Interviewer: An arginine, long and positively charged, sits on a helix of our target, a DUF1330 domain-containing protein.

The target sequence is: MTAYALAHVRSVELCADIVEYLERIQGTMDPFGGRFAFHGGEKEVVEGAWTGDLILIEFPTLDAVHSWWTSPEYRAIKNLRTDHMAADIVVFDTLPADYNVGATAAKLAKLL

The starting nanobody is: EVQLVESGGGLVQAGGSLRLSCVASGIIDDSHYLAWYRQPPGNERDWVATIYKDTTWYADSVKGRFTVSRDNAKNTLYLQMNSLEPEDTATYYCWDAERKIWGQGTLVTVSS

The predicted pose of the binder on its target:
Amino acid sequence: MTAYALAHVRSVELCADIVEYLERIQGTMDPFGGRFAFHGGEKEVVEGAWTGDLILIEFPTLDAVHSWWTSPEYRAIKNLRTDHMAADIVVFDTLPADYNVGATAAKLAKLL
Amino acid sequence: EVQLVESGGGLVQAGGSLRLSCVASGIIDDSHYLAWYRQPPGNERDWVATIYKDTTWYADSVKGRFTVSRDNAKNTLYLQMNSLEPEDTATYYCWDAERKIWGQGTLVTVSS
């Protein structure tokens, strides 16, 4: 199923390394079918407070995300980002098309 | 300079099992993404499995049959391969994604 890499970017020091990372990252994702879904666009805060930036990258499968994350191609550029950016990154799969949130509610109701 | 050395490959009949080892000449700890890749004859290198801290991920083609583990005291990464199929025939490599180093590979041949 479609999978994602999600980054919450708390801070970044703009520098030549960050620019080089941005120039090269799509090339590292292409063999795995990765594409940006959200990258530094406008966010509207509808509840609570949000600081920092959000990056979302879509892949065709969770296997593709893990292959990319550990790939020699991505690891060749990863430090260009991590040396200058504070971020938290998670990867995850999507729910099946027949996911039913009512079933989740019933499970949680049993824990009350 | 840290080096990785794989062992445990060989010829096995379909349905059989093998355990691969990857011994590092330096410390491999929980901060490293360690992975197994394989290269079937005449094909590109494919991701097999990854371990990071207590979390493991597997390619769909090996899920339920292969188990990746590590022994930090011995600086060793393992791949337990069960229910082997002819399609599993490949040279198996270990990869330290943090150090960006490969082992030399160990050949696994699965006969029908």

How should we read the trials?

Designer: Every structure and every shift in binding is computed, with no measurement to confirm it. Substitutions are always in the binder, numbered sequentially rather than by an antibody scheme.

Interviewer: The starting design has no reliable pose, so its contacts are unknown. Does Y33T+W57Y+Y58N, in binding loops CDR1 and CDR2, reduce affinity?

Designer: Yes, predicted affinity decreases. The variant has no clear pose either, so contacts cannot explain why.

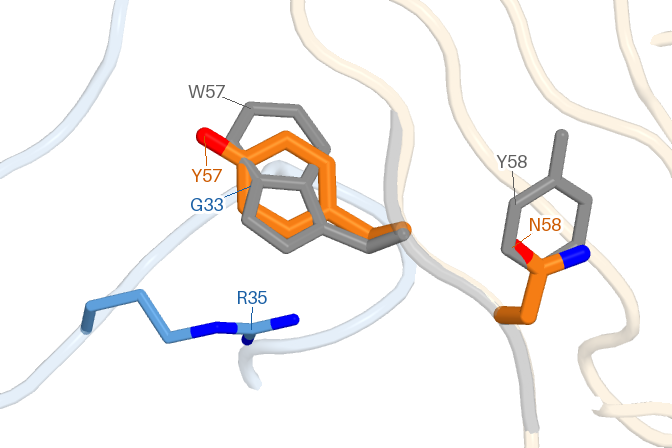
W57Y+Y58N near target G33 and R35, overlaid on the new pose, with old side chains gray, new ones orange and target residues blue. Each close-up shows one of several predicted models, with close polar atoms joined by dashes; the discussion ignores those that don't recur across predictions.

Interviewer: What's the verdict on Y33S+Y58F+A97I, which also reaches into CDR3?

Designer: Unfavorable: weaker predicted binding, again with no dependable contacts to interpret.

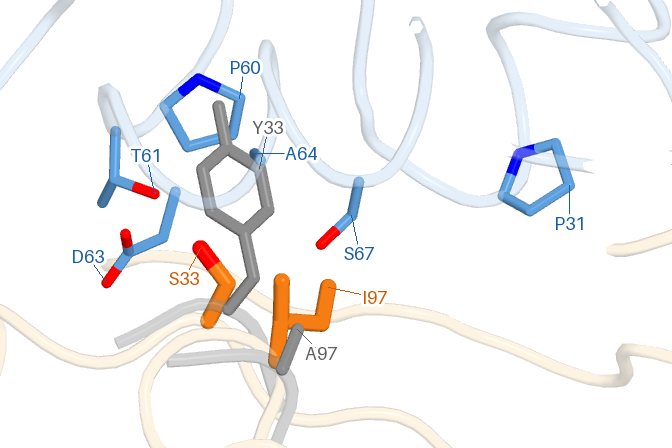
Y33S+A97I near target P60, D63 and S67, overlaid on the new pose.

Interviewer: Would T50S+A59L+A97R, in CDR2 and CDR3, lose grip?

Designer: Yes, its modelled grip loosens, and its placement stays uncertain. The starting sequence remains the working design.

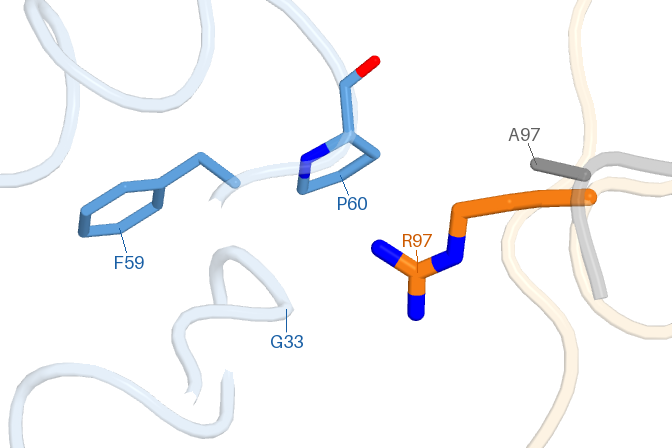
A97R near target F59 and P60, overlaid on the new pose.

Interviewer: How does K100E look, reversing a CDR3 charge with no known partner?

Designer: Promising: predicted binding improves, and this becomes the working design. A definite pose emerges, with E100 against target R75. Removing lysine probably relieves repulsion between positive charges, although E100 shows no salt bridge.

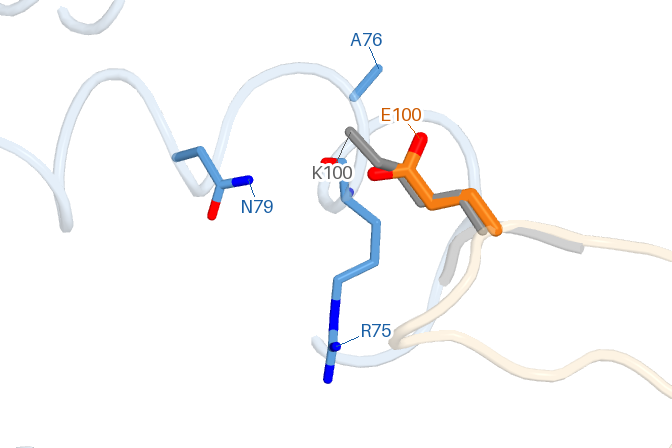
K100E beside target R75, A76 and N79.

Interviewer: Binder T50 now rests against target T70, and binder A97 and E100 against target R75. I need something at least as good as the working design. Does T50S+A97W+E100W clear that bar?

Designer: No, it is predicted to fall far short, with no settled pose. Two tryptophans may crowd the arginine, and an acid is lost, but these effects cannot be separated.

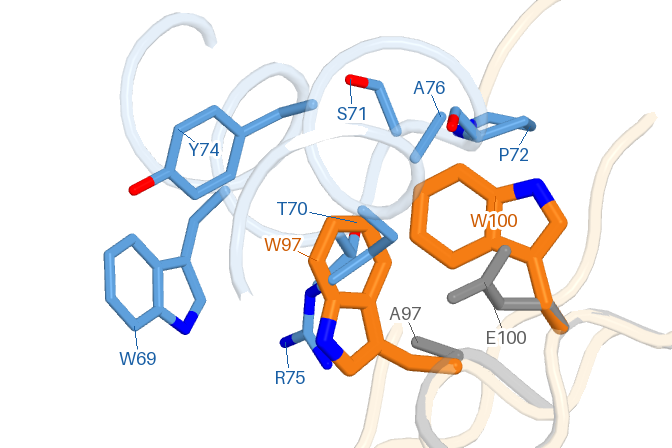
A97W+E100W laid onto the earlier pose near target T70, P72 and R75.

Interviewer: Binder Y58 grazes target D63, binder A59 has no steady partner, and A97 meets the target arginine. Is Y58N+A59N+A97T better, worse or the same?

Designer: Far worse in the prediction, and the pose becomes uncertain. Position 97 is a plausible suspect, given its contact, but three residues change together.

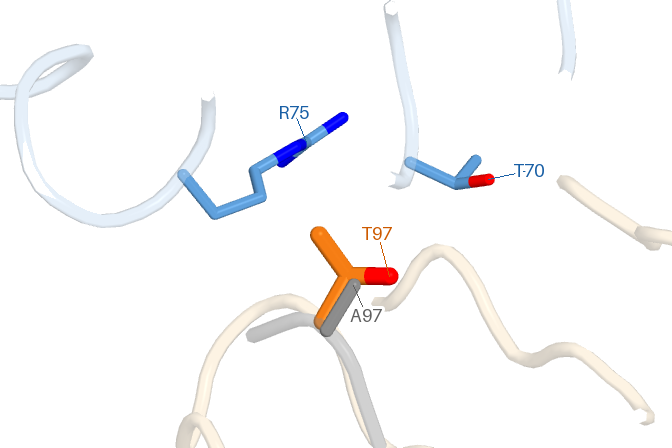
A97T beside target T70 and R75.

Interviewer: Binder Y33 lies against target W69 and T70. Binder W95 hydrogen-bonds to target T70's backbone and presses on P72, while E100 meets the target arginine. Does Y33K+W95F+E100D reduce affinity?

Designer: Yes, computed affinity drops sharply, leaving no trustworthy pose. Phenylalanine lacks tryptophan's hydrogen-bond donor, and lysine brings positive charge near target R75. Either could contribute.

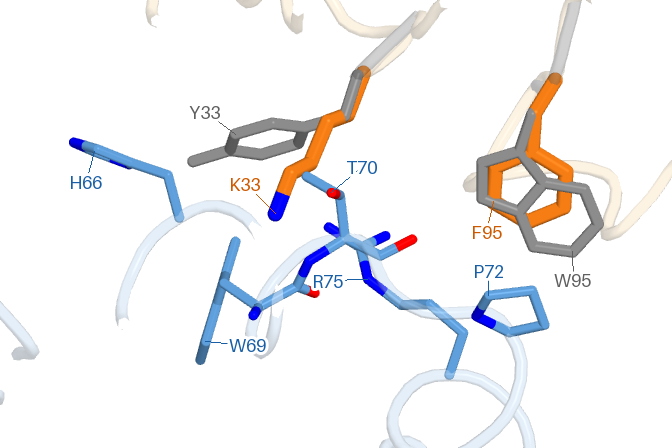
Y33K+W95F laid onto the earlier pose near target W69, T70 and P72.

Interviewer: What's the verdict on Y33R+Y58W+A59P, replacing that same tyrosine and the two peripheral CDR2 residues?

Designer: Unfavorable: much weaker predicted binding, without a clear pose. Arginine may be repelled by target R75, or proline may distort the binder's backbone.

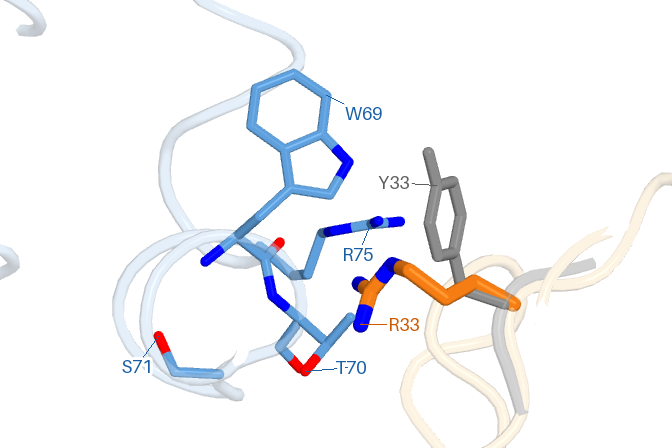
Y33R laid onto the earlier pose near target W69, T70 and R75.

Interviewer: Binder E98, in CDR3, forms a salt bridge with target R75. Would E98D lose grip?

Designer: No, its grip is expected to tighten, so it joins the working design. D98 keeps the salt bridge. The contacts don't explain the gain, though a shorter acid may give up less flexibility on binding.

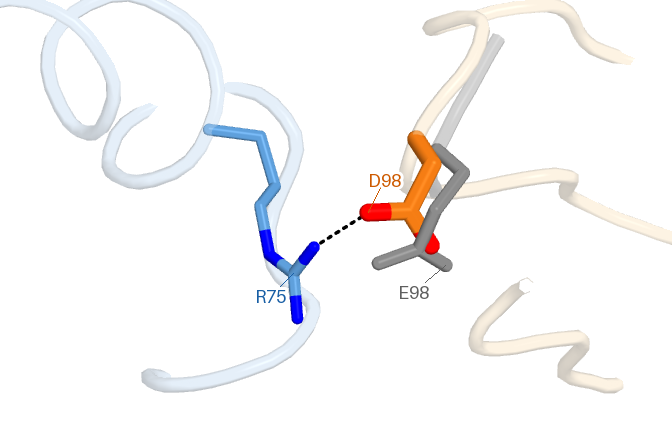
E98D beside target R75.

Interviewer: How does Y33P look, removing the aromatic ring that lies against target W69 and T70?

Designer: Poor: predicted binding deteriorates badly, and the binder cannot be placed reliably. Proline offers little reach and may bend CDR1.

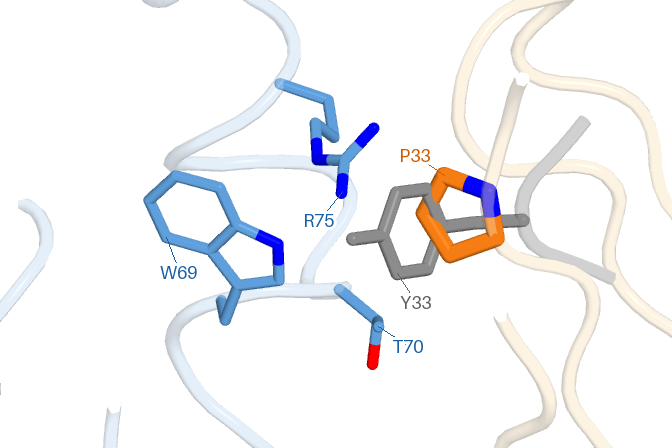
Y33P near target W69, T70 and R75.

Interviewer: Does Y33R alone, replacing the same ring, at least match the working design?

Designer: No, it falls far short in the model, with no firm pose. This isolates arginine as unfavorable here, plausibly because target R75 shares its charge.

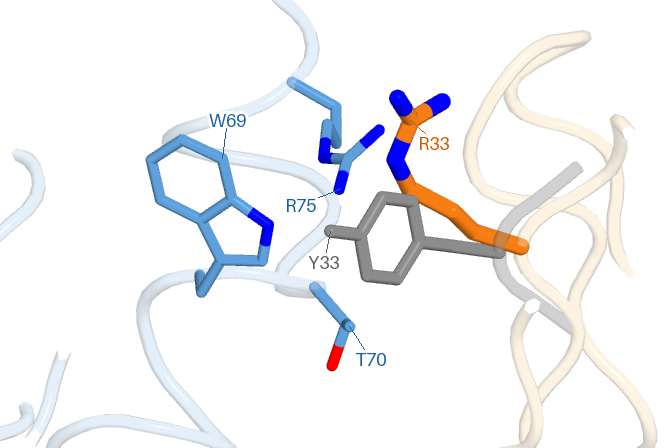
Y33R laid onto the earlier pose near target W69, T70 and R75.

Interviewer: Y33L puts a hydrophobic chain in that ring's place. Better, worse or the same?

Designer: Far worse, by prediction, and again the pose is unresolved. Hydrophobicity alone apparently cannot stand in for the tyrosine.

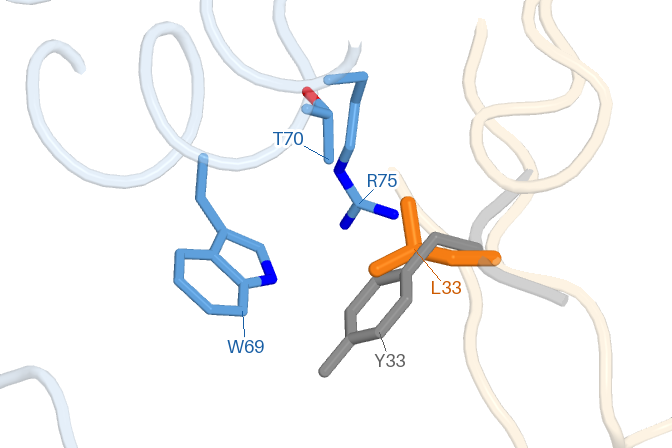
Y33L laid onto the earlier pose near target W69, T70 and R75.

Interviewer: Binder Y33 still meets target W69 and T70, binder T55 in CDR2 has no steady contact, and binder A97 touches target T70 and R75. Does Y33E+T55G+A97L reduce affinity?

Designer: No, predicted affinity rises greatly, and all three enter the working design. E33 hydrogen-bonds to target W69 and forms a salt bridge with R75. L97 keeps alanine's partners, G55 has none, and binder framework residues Y37 and W47 gain packing against target T70. Charge pairing and fuller packing probably help, but no single substitution can claim the gain.

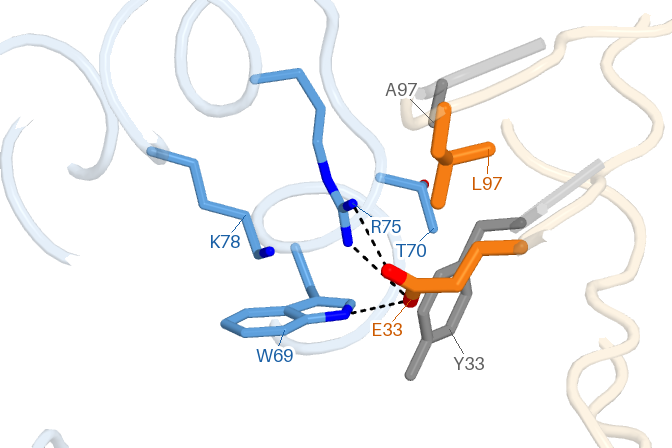
Y33E+A97L near target W69, T70, R75 and K78.

Interviewer: What's the verdict on L97T, where leucine lies against target T70 and R75?

Designer: Unfavorable: far weaker computed binding, and no dependable pose. The smaller, more polar threonine probably cannot fill leucine's space.

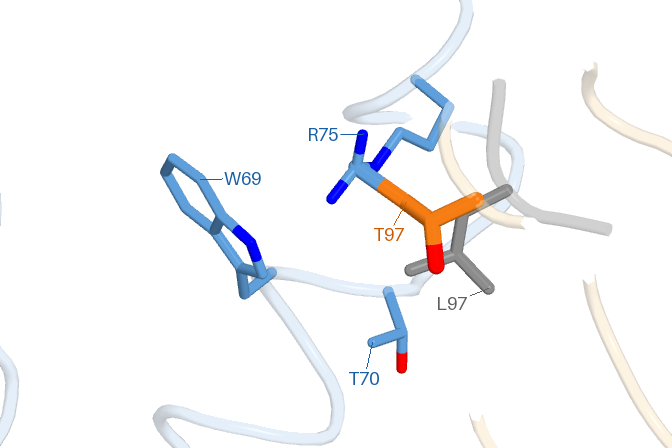
L97T near target W69, T70 and R75.

Interviewer: Binder W95 still bonds to target T70's backbone and leans on P72. Would W95R lose grip?

Designer: Yes, its modelled grip loosens greatly. Arginine keeps both contacts, but packing disappears elsewhere: binder Y37 with target T70, binder W47 with target S67, and binder W102 with target P72. The broad tryptophan ring may organize the surrounding interface.

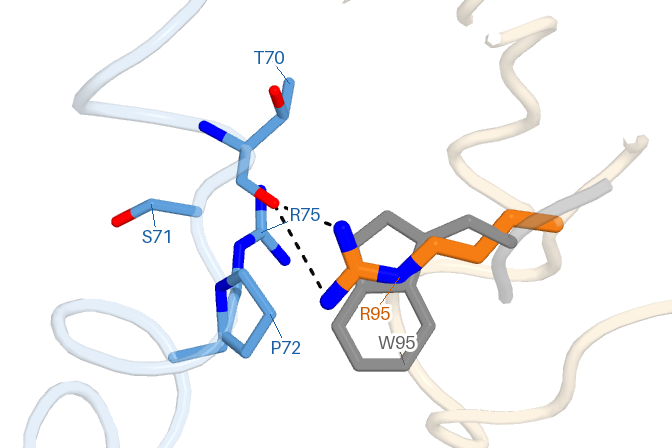
W95R near target T70, S71, P72 and R75.

Interviewer: Binder T50 only brushes target T70, which binder W95 and L97 also contact, along with target P72 and R75 respectively. How does T50W+W95F+L97A look?

Designer: Poor: predicted binding deteriorates severely, with no convincing pose. Crowding at 50, a missing hydrogen bond at 95 and reduced packing at 97 are all candidates.

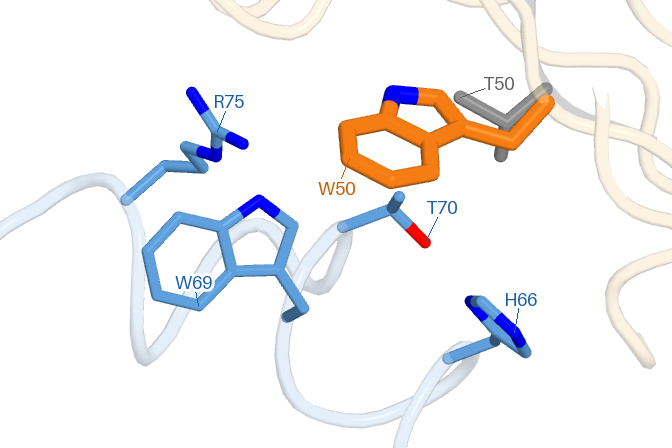
T50W near target H66, W69 and T70.

Interviewer: Binder E33 links target W69 and R75. Does E33K meet the standard of the working design?

Designer: No, it is predicted to fall far below it, and the pose is uncertain. Lysine cannot accept a hydrogen bond and probably repels the arginine.

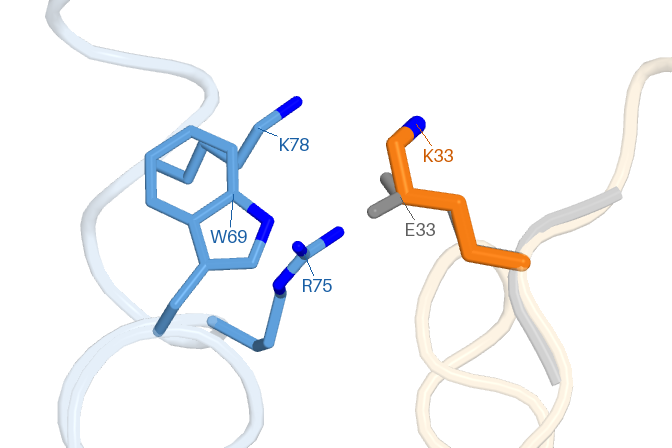
E33K laid onto the earlier pose near target W69, R75 and K78.

Interviewer: E33L replaces that same linking glutamate with an uncharged residue. Better, worse or the same?

Designer: Far worse in the model, also without a clear pose. Avoiding positive charge is evidently insufficient, which suggests that glutamate's polar bonds matter themselves.

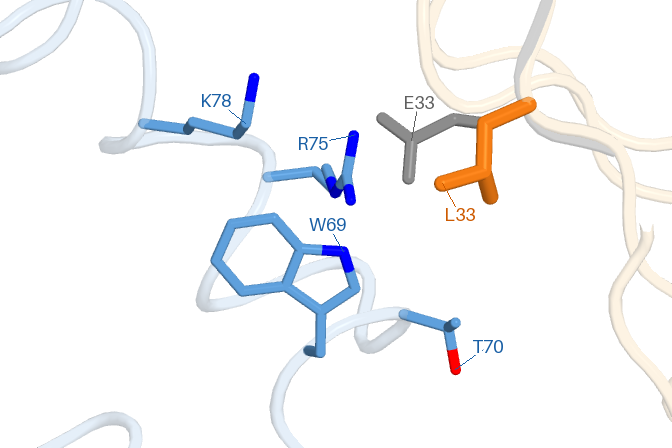
E33L laid onto the earlier pose near target W69, T70 and R75.

Interviewer: Binder E100 rests against target R75. Does E100V reduce affinity?

Designer: Yes, predicted affinity decreases, so glutamate stays. Valine scarcely reaches the arginine, although binder Y37 gains a hydrogen bond to target S67's backbone. Lost reach and negative charge probably outweigh that bond.

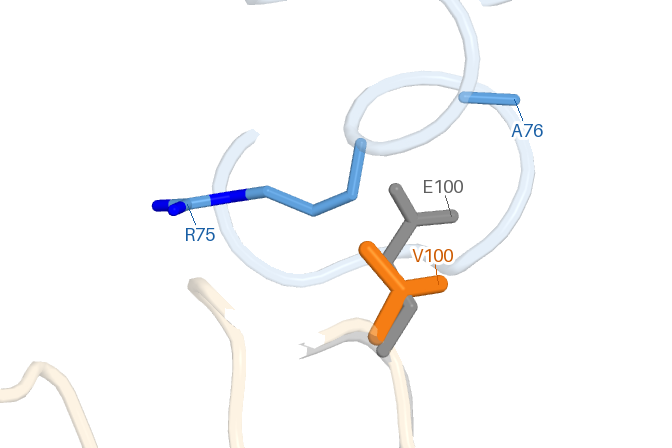
E100V beside target R75 and A76.

Interviewer: Which design comes out best overall?

Designer: The one carrying Y33E+T55G+A97L+E98D+K100E, predicted to bind far better than the start, with a confidently modelled interface.

Its sequence is: EVQLVESGGGLVQAGGSLRLSCVASGIIDDSHELAWYRQPPGNERDWVATIYKDGTWYADSVKGRFTVSRDNAKNTLYLQMNSLEPEDTATYYCWDLDREIWGQGTLVTVSS

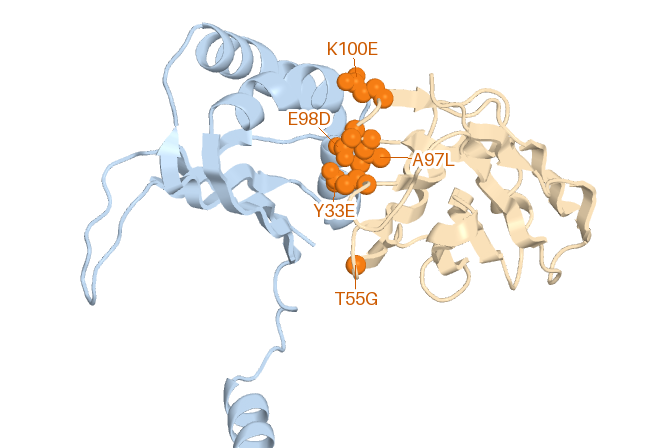
The whole final complex, with the target pale blue, the binder pale orange and side chains that differ from the start as orange spheres.

Interviewer: So what does this target want from a binder?

Designer: The predictions favor acids around target R75. On the binder, that means glutamate at 33, which also bonds to target W69, aspartate at 98 for another salt bridge, and glutamate alongside at 100. They also favor leucine at 97 against target T70 and R75, and tryptophan at 95, bonding to target T70's backbone while covering P72.

The binder's framework contributes too: Y37 hydrogen-bonds to target T70, W47 lies along the target helix from D63 to T70, and W102 meets target P72, though no trial varies them.

The predictions argue against positive charge at 33, 95 or 100, leucine or proline at 33, threonine at 97 and valine at 100.